# Minibinder variants against a Caulobacter Nudix protein

The target is a MutT/Nudix family protein from Caulobacter. Its binding site combines strand surface with a helix and loop near the C-terminus.

Target sequence: MTEEAQRPRVGCGAAILDAQGRLLLVKRVKAPEADHWGVPGGKLDWGEAARTCAEREIHEELGVRITAGRVLAVTDMVADDYHWVAITYAVESFEGEPLIQEAHALHEWGWFALDALPSPLTAATRDAVAALGAMLPLP

Starting binder, a helical protein of 69 residues: GEEERQAILAILNKAWMYSILAINQARAKLAKPGELSPEELERYKRMLAEKTKEKDIAERLAKIVEAMQ

Predicted structure:
């Protein structure tokens, strides 16, 4: 076992909806869940609040400034070689156009209708979408 | 009870989220004011103000309910 496999990590991300109700997703480069589509976000730093983490990571990755709102979902991601807890925020507002600023972390990004999401999704994103469906029922 | 509390939170969170969507729609329209009639401009300004109040109320009530028990 690696030292990382013996310590839980916290991920912080956000479900950003545009004016048409489409969800901003990024295609991940790094494990866990490489090549999965997920909400943007990243690893919580020591001494950092989770809300600040989500806002910082999204700005670093995509150049987008969000105002994080209420917690949408908390997801346990447990496997033999990793243990993550992912906190996903709903977003009150955002500014800027997404532009990949960390190509080593993200392959691509897109806006997706909630009824036409790409596959495969990260676990945190499946939980976030389920929560959004409970809040914003799809026709 | 806890079941009732969770049902109330779901209602409040839904109201909060619908308010956010409406706010963002109003902001998108207001970012291009030259494309709006005077009546439309005033309608989106009013919508933004009203939905911002609704968002704030829903958020505050949800926090109160979350703190119960």
């Amino acid at each position: 076992m690696t030292e990382e496999a013996q310590r839980p990590r916290v991920g912080c991300g956000a479900a950003i909806l545009d004016a048409q109700g489409r969800l901003l997703l990024v295609k991940r480069v790094k494990a866990p869940e490489a090549d999965h589509w997920g909400v943007p976000g990243g690893k919580l730093d020591w001494g950092e609040a989770a809300r600040t983490c989500a806002e910082r990571e999204i700005h670093e990755e995509l150049g987008v400034r969000i105002t994080a709102g209420r917690v949408l979902a908390v997801t346990d991601m447990v496997a033999d070689d990793y243990h993550w807890v992912a906190i996903t925020y709903a977003v009150e507002s955002f500014e800027g156009e997404p532009l990949i600023q960390e190509a080593h972390a993200l392959h691509e990004w897109g806006w997706f209708a909630l009824d036409a999401l790409p596959s495969p999704l990260t676990a945190a994103t499946r939980d976030a979408v389920a929560a959004l469906g409970a809040m914003l029922p799809l026709p | 009870g806890e079941e009732e509390r969770q049902a109330i939170l779901a209602i409040l969170n839904k109201a909060w989220m619908y308010s956010i969507l409406a706010i963002n729609q109003a902001r998108a329209k207001l970012a291009k004011p030259g494309e709006l009639s005077p009546e439309e401009l005033e309608r989106y300004k009013r919508m933004l103000a009203e939905k911002t109040k609704e968002k704030d109320i829903a958020e505050r009530l949800a926090k109160i309910v979350e703190a119960m028990q």

All structures and outcomes here are computed, and none has been checked by experiment. Every swap is in the binder, and each mutant is built on and compared with the template, meaning the best design so far.

## 1. I23M

With I23M, the binder is predicted to bind the target far more readily. The starting design cannot be placed reliably on the target, whereas this mutant can. M23, in helix 1, only grazes target E92, so its contacts do not explain the size of the gain. The mutant becomes the template.

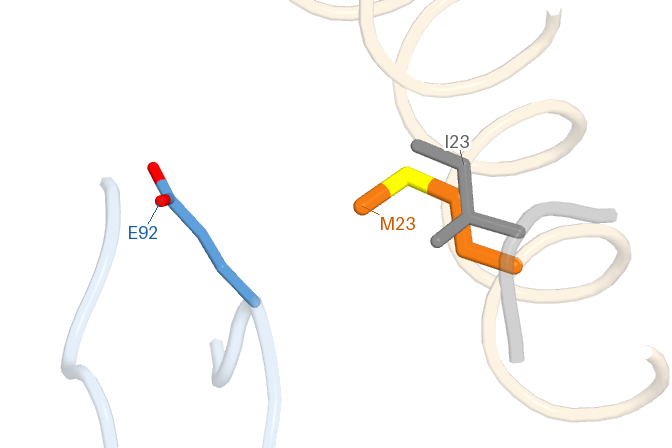
I23M near target E92, with the old side chain in gray, the new one in orange and target residues in blue. Here and below, any dashes link polar atoms that lie close in one sampled model; the discussion ignores those that don't recur across predictions.

## 2. W16Y

The W16Y mutant's modelled grip is far tighter than before. In helix 1, W16 rests against target R70 and A90. Y16 lies against target R70 and E92, and hydrogen bonds to the R70 backbone and to E92. Tyrosine probably suits this polar strand surface because it combines a flat ring with a hydroxyl. Binder E59 also gains contact with R70, and Y16 joins the template.

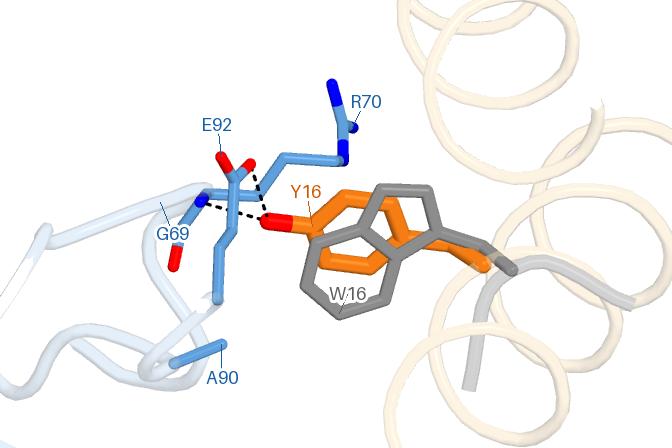
W16Y with target G69, R70, A90 and E92.

## 3. N13I

With N13I, predicted binding drops. N13, in helix 1, hydrogen bonds to target R70 and touches target M135. Isoleucine keeps the M135 contact but has no polar group for R70, which probably accounts for the loss. Binder E59 also loses R70, and binder M17 shifts from target L136 to A90.

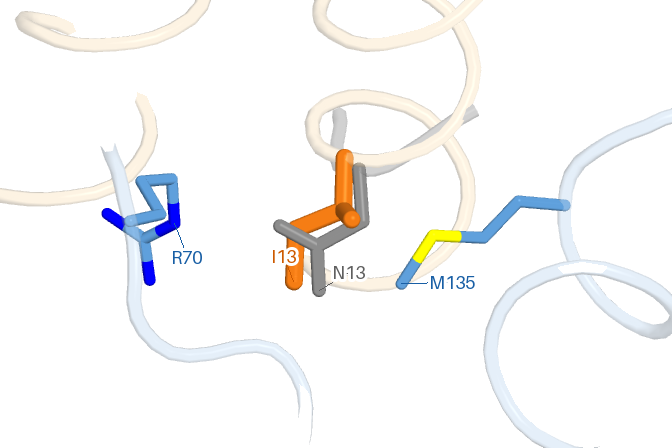
N13I with target R70 and M135.

## 4. R43E

Set against the template, R43E is judged equivalent in predicted binding. Neither side chain at this helix 2 position makes a lasting contact with the target, which fits the tolerance of a charge reversal. The template keeps R43.

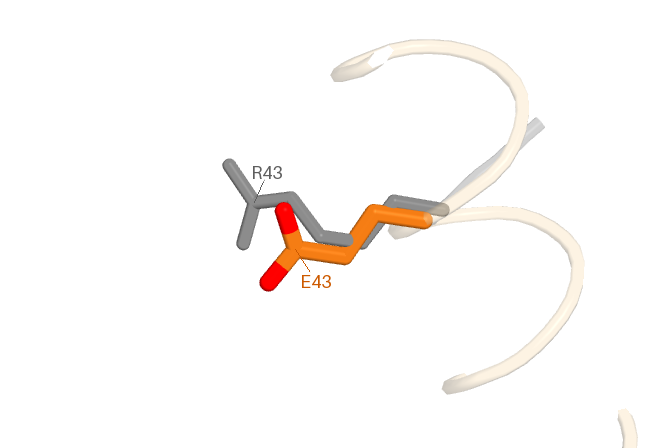
R43E, with no target residue close enough to be drawn.

## 5. N13H+K55E

One would expect N13H+K55E to bind far more weakly than the template. H13 still touches target M135 but loses the hydrogen bond to target R70. In helix 2, K55 forms a salt bridge with target E92, whereas E55 puts a like charge beside it. Binder M17 also loses target L136. Either swap could contribute, and their shares cannot be separated.

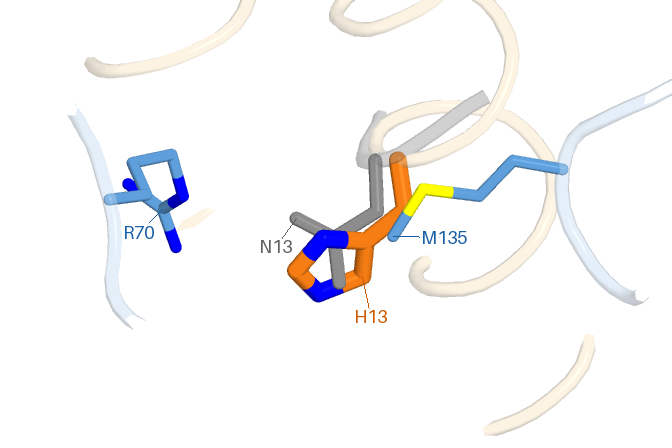
N13H with target R70 and M135.

## 6. I20W

The predicted consequence of I20W is greatly weakened binding. I20, in helix 1, sits against target E92, and with tryptophan the binder has no dependable placement. The large indole may simply not fit between the helix and the target's strands.

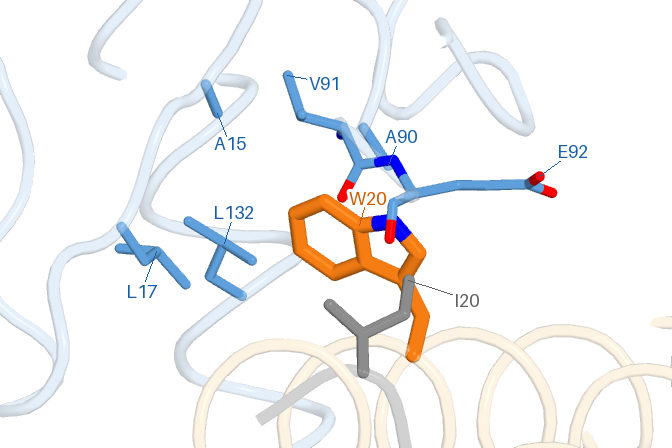
I20W with target L17, A90, V91, E92 and L132.

## 7. Y16L+E66M

Carrying Y16L+E66M, the binder is predicted to bind far less readily. In the template, Y16 hydrogen bonds to target R70 and E92, while E66 in helix 2 forms a salt bridge with R70. Neither nonpolar replacement can supply such bonds, and no reliable complex emerges. This pair alone does not show which loss matters more.

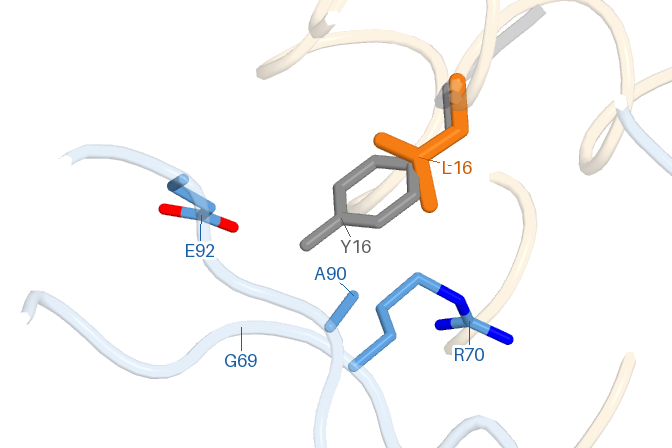
Y16L laid onto the template's pose, with target G69, R70, A90 and E92.

## 8. N13E

The N13E mutant's computed grip is no tighter or looser than before. Glutamate replaces the hydrogen bond to target R70 with a salt bridge and stays against target M135. Taken with isoleucine and histidine, which both lose R70, this suggests that position 13 needs to engage the arginine and can do so either way. N13 stays.

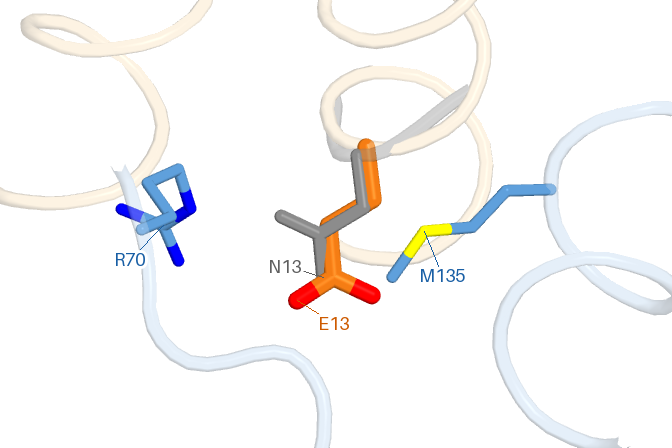
N13E with target R70 and M135.

## 9. E66Y

With E66Y, binding falls in the model. The salt bridge to target R70 disappears, and tyrosine finds no stable contact in its place. The negative charge therefore appears to be what makes E66 useful.

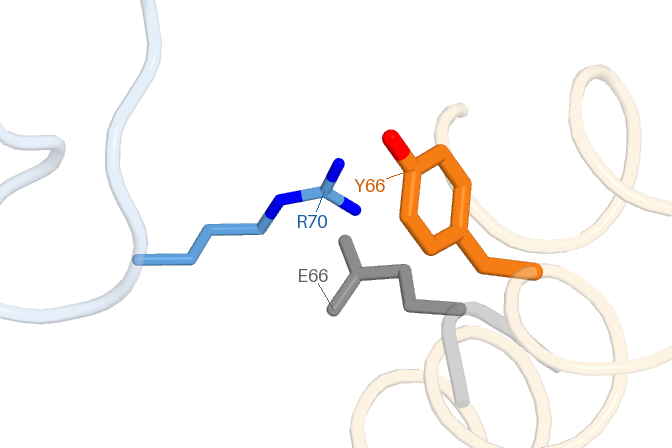
E66Y with target R70.

## 10. Y16D

Compared with the template, Y16D is judged far worse in predicted binding. The binder no longer settles into a clear position. Aspartate is probably too short to reproduce tyrosine's contacts with target R70 and E92, and it would bring negative charge toward E92.

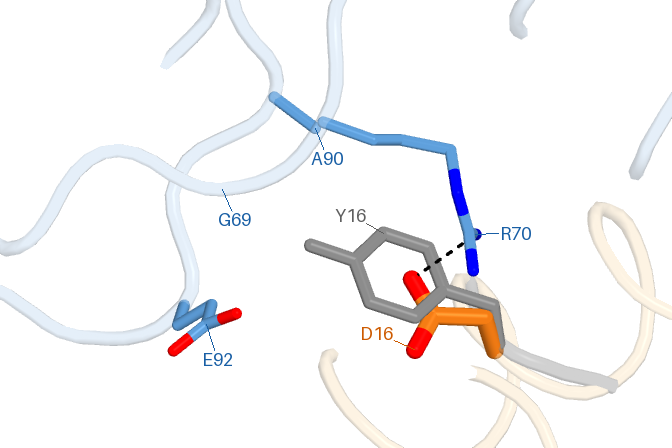
Y16D with target G69, R70, A90 and E92.

## 11. R27S+E59R

R27S+E59R would be expected to bind far more weakly than the template. R27, in helix 1, hydrogen bonds to the backbone of target E92 and leans on target S93, and serine does neither. In helix 2, R59 still touches target R70, but trades E59's like-charge approach to target E92 for one to target R51. Binder E66 also loses its salt bridge, and binder D56 comes close to E92. The damage cannot be assigned to one swap.

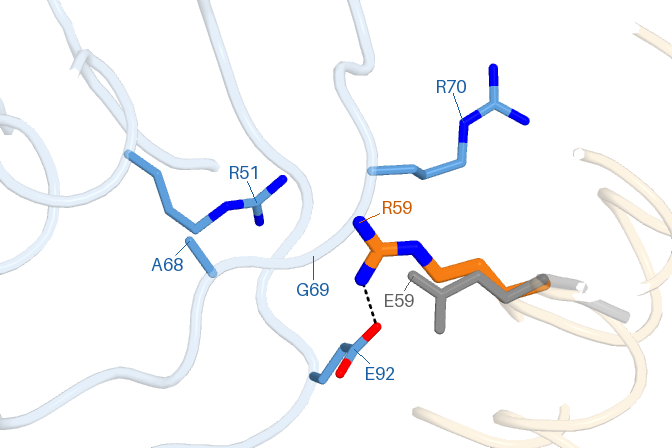
E59R with target R51, R70 and E92.

## 12. Y16L

The modelled consequence of Y16L alone is much weaker binding. The complex becomes uncertain even with binder E66 present, so this swap is enough to cause a loss like that in mutant 7. Hydrophobic bulk apparently cannot replace the ring and hydroxyl that meet target R70 and E92.

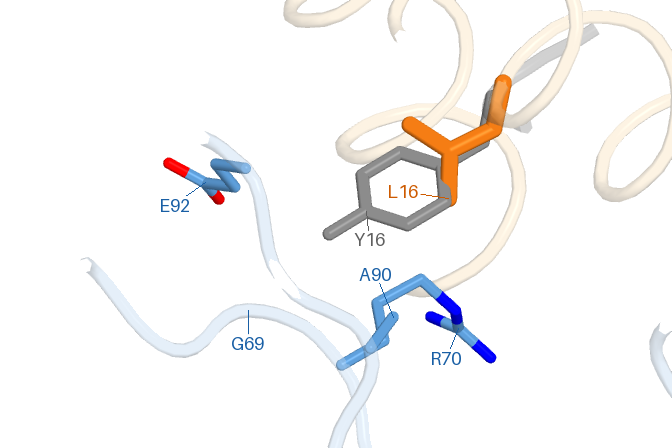
Y16L with target G69, R70, A90 and E92.

## 13. Y16Q

With Y16Q, the binder is expected to bind far less readily. Glutamine can form hydrogen bonds, yet the mutant has no well-defined position on the target. A flexible amide probably lacks the reach and flat surface that tyrosine offers target R70 and E92.

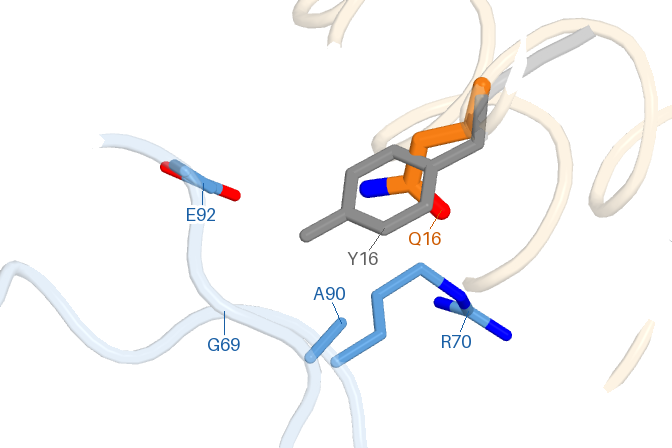
Y16Q laid onto the template's pose, with target G69, R70, A90 and E92.

## 14. K55N

The K55N mutant's predicted grip is about the same as before. N55 gives up the salt bridge and only brushes target E92. Meanwhile binder M17 reaches target L132, and binder Y18 hydrogen bonds to the backbone of target P137. Either the bridge is dispensable or these gains offset it. K55 stays.

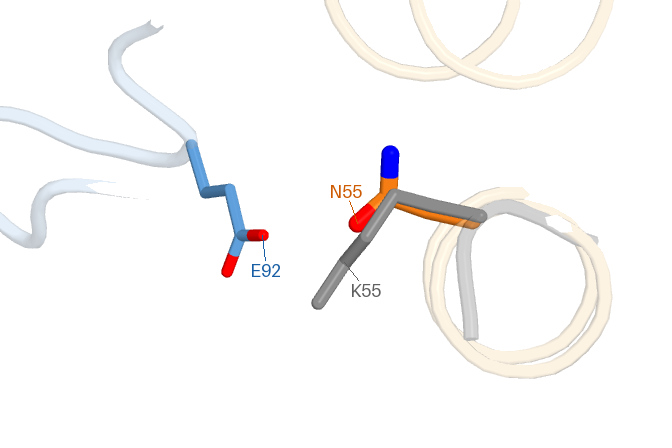
K55N with target E92.

## 15. K14G

With K14G, modelled binding holds steady. K14, in helix 1, lies against target M135, which glycine hardly reaches, while binder M17 gains contact with target L132. The lysine side chain seems to add little, though the template retains it.

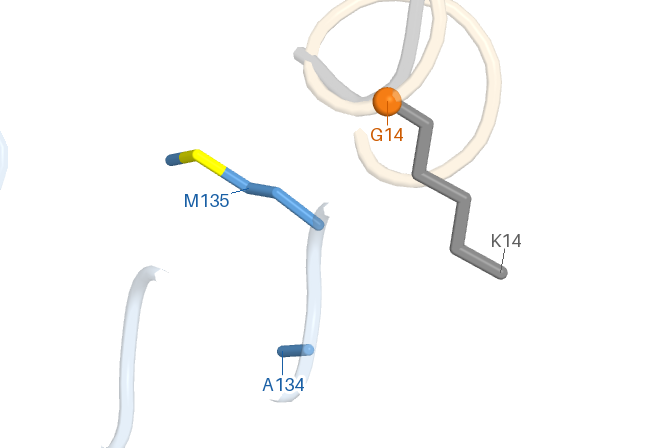
K14G with target A134 and M135.

## 16. K14T

Against the template, K14T is judged equivalent in computed binding. Threonine keeps the contact with target M135 and adds a hydrogen bond to its backbone. The extra bond brings no evident benefit, again suggesting a tolerant position, and the swap is not carried forward.

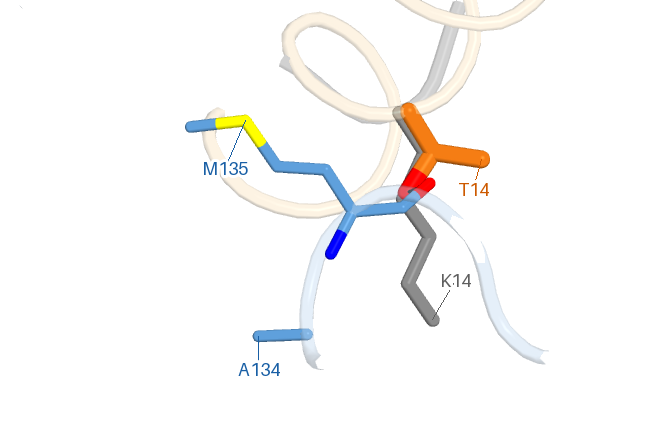
K14T with target A134 and M135.

## 17. Y16H

One would expect Y16H to bind far more weakly than the template. Histidine still rests on target R70 but loses the hydrogen bond to its backbone and all contact with target E92. Binder E66 loses its salt bridge too. A ring seems insufficient without tyrosine's well-placed hydroxyl, as tryptophan also suggests.

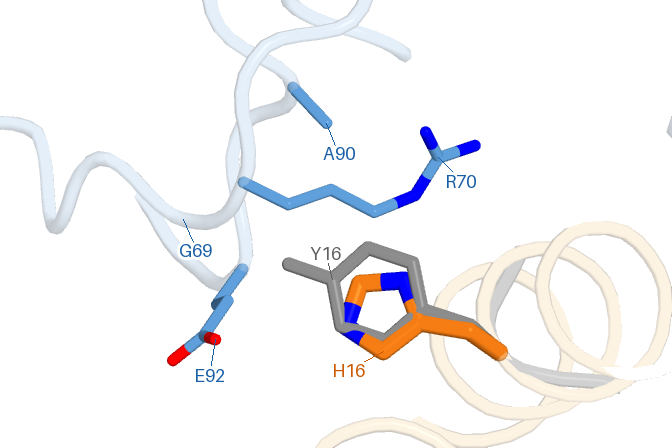
Y16H with target G69, R70, A90 and E92.

## 18. Y18Q+E59N

The predicted consequence of Y18Q+E59N is strengthened binding. In helix 1, Y18 lies against target L136 and P137, whereas Q18 hydrogen bonds to the backbone of target M135. N59 stays against target R70, adds a hydrogen bond to it and removes a negative charge near target E92. Binder M17 moves from target L136 to A90. Either swap may be responsible, and both enter the template.

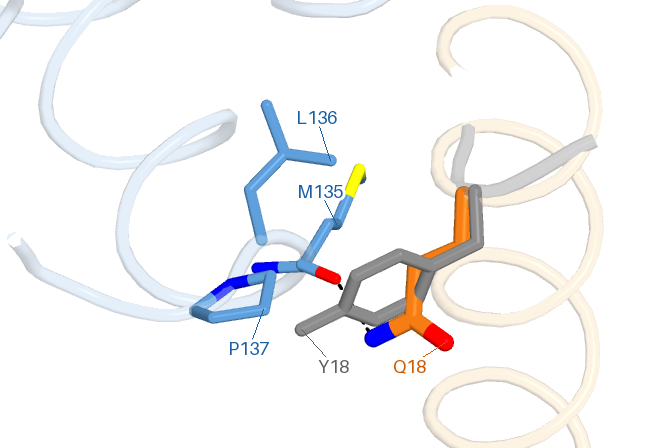
Y18Q with target M135, L136 and P137.

## 19. Q25W+R27E

With Q25W+R27E, the binder is predicted to bind less readily. Q25, in helix 1, sits against target A19, which tryptophan only skims. E27 loses arginine's hydrogen bond to the target E92 backbone and its contact with target S93. Both mutants lacking R27 fare worse, but neither isolates its role.

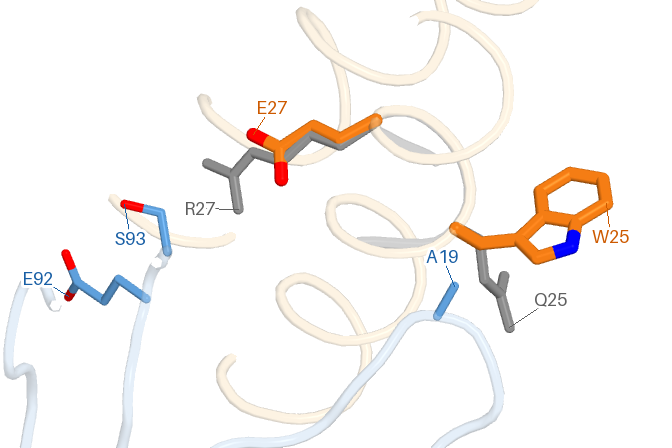
Q25W+R27E with target A19, E92 and S93.

## The final design

The best of the series is mutant 18, which carries W16Y+Y18Q+I23M+E59N relative to the start. Its interface is modelled with confidence, and its predicted binding is far better than the starting design's.

Final sequence: GEEERQAILAILNKAYMQSILAMNQARAKLAKPGELSPEELERYKRMLAEKTKEKDIANRLAKIVEAMQ

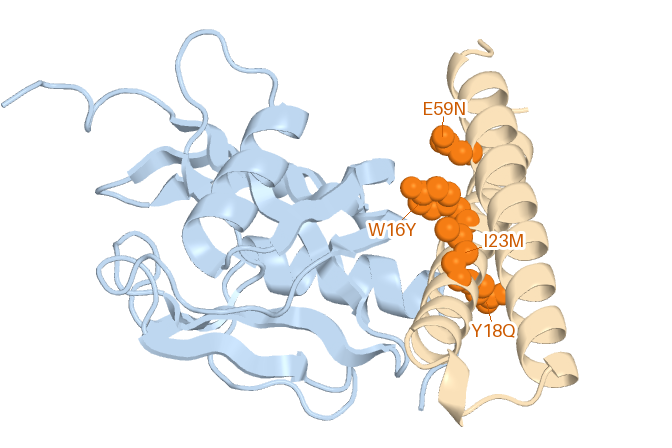
The final complex, with the target in pale blue, the binder in pale orange and side chains that differ from the start as orange spheres.

## What this target wants from a binder

The predictions favor a binder organized around target R70 and E92. Tyrosine at binder position 16 engages both and far outperforms every alternative tried. Around R70, they favor asparagine or glutamate at 13, glutamate at 66, and asparagine at 59, the last tested only together with glutamine at 18.

Along binder helix 1, the favored design keeps M17 against target A90 and M135, a modestly sized I20 against target E92, and M23, whose large benefit remains unexplained. Binder Q18, N24 and R27 hydrogen bond to the target backbone at M135, L17 and E92, respectively. Binder positions 14 and 43 tolerate the swaps tried, and 55 accepts asparagine.

The predictions argue against replacing binder Y16, putting tryptophan at 20, or removing the polar links from 13 and 66 to target R70. On the weaker evidence of paired swaps, they also disfavor losing binder R27, placing glutamate at 55 beside target E92, or placing arginine at 59 near target R51.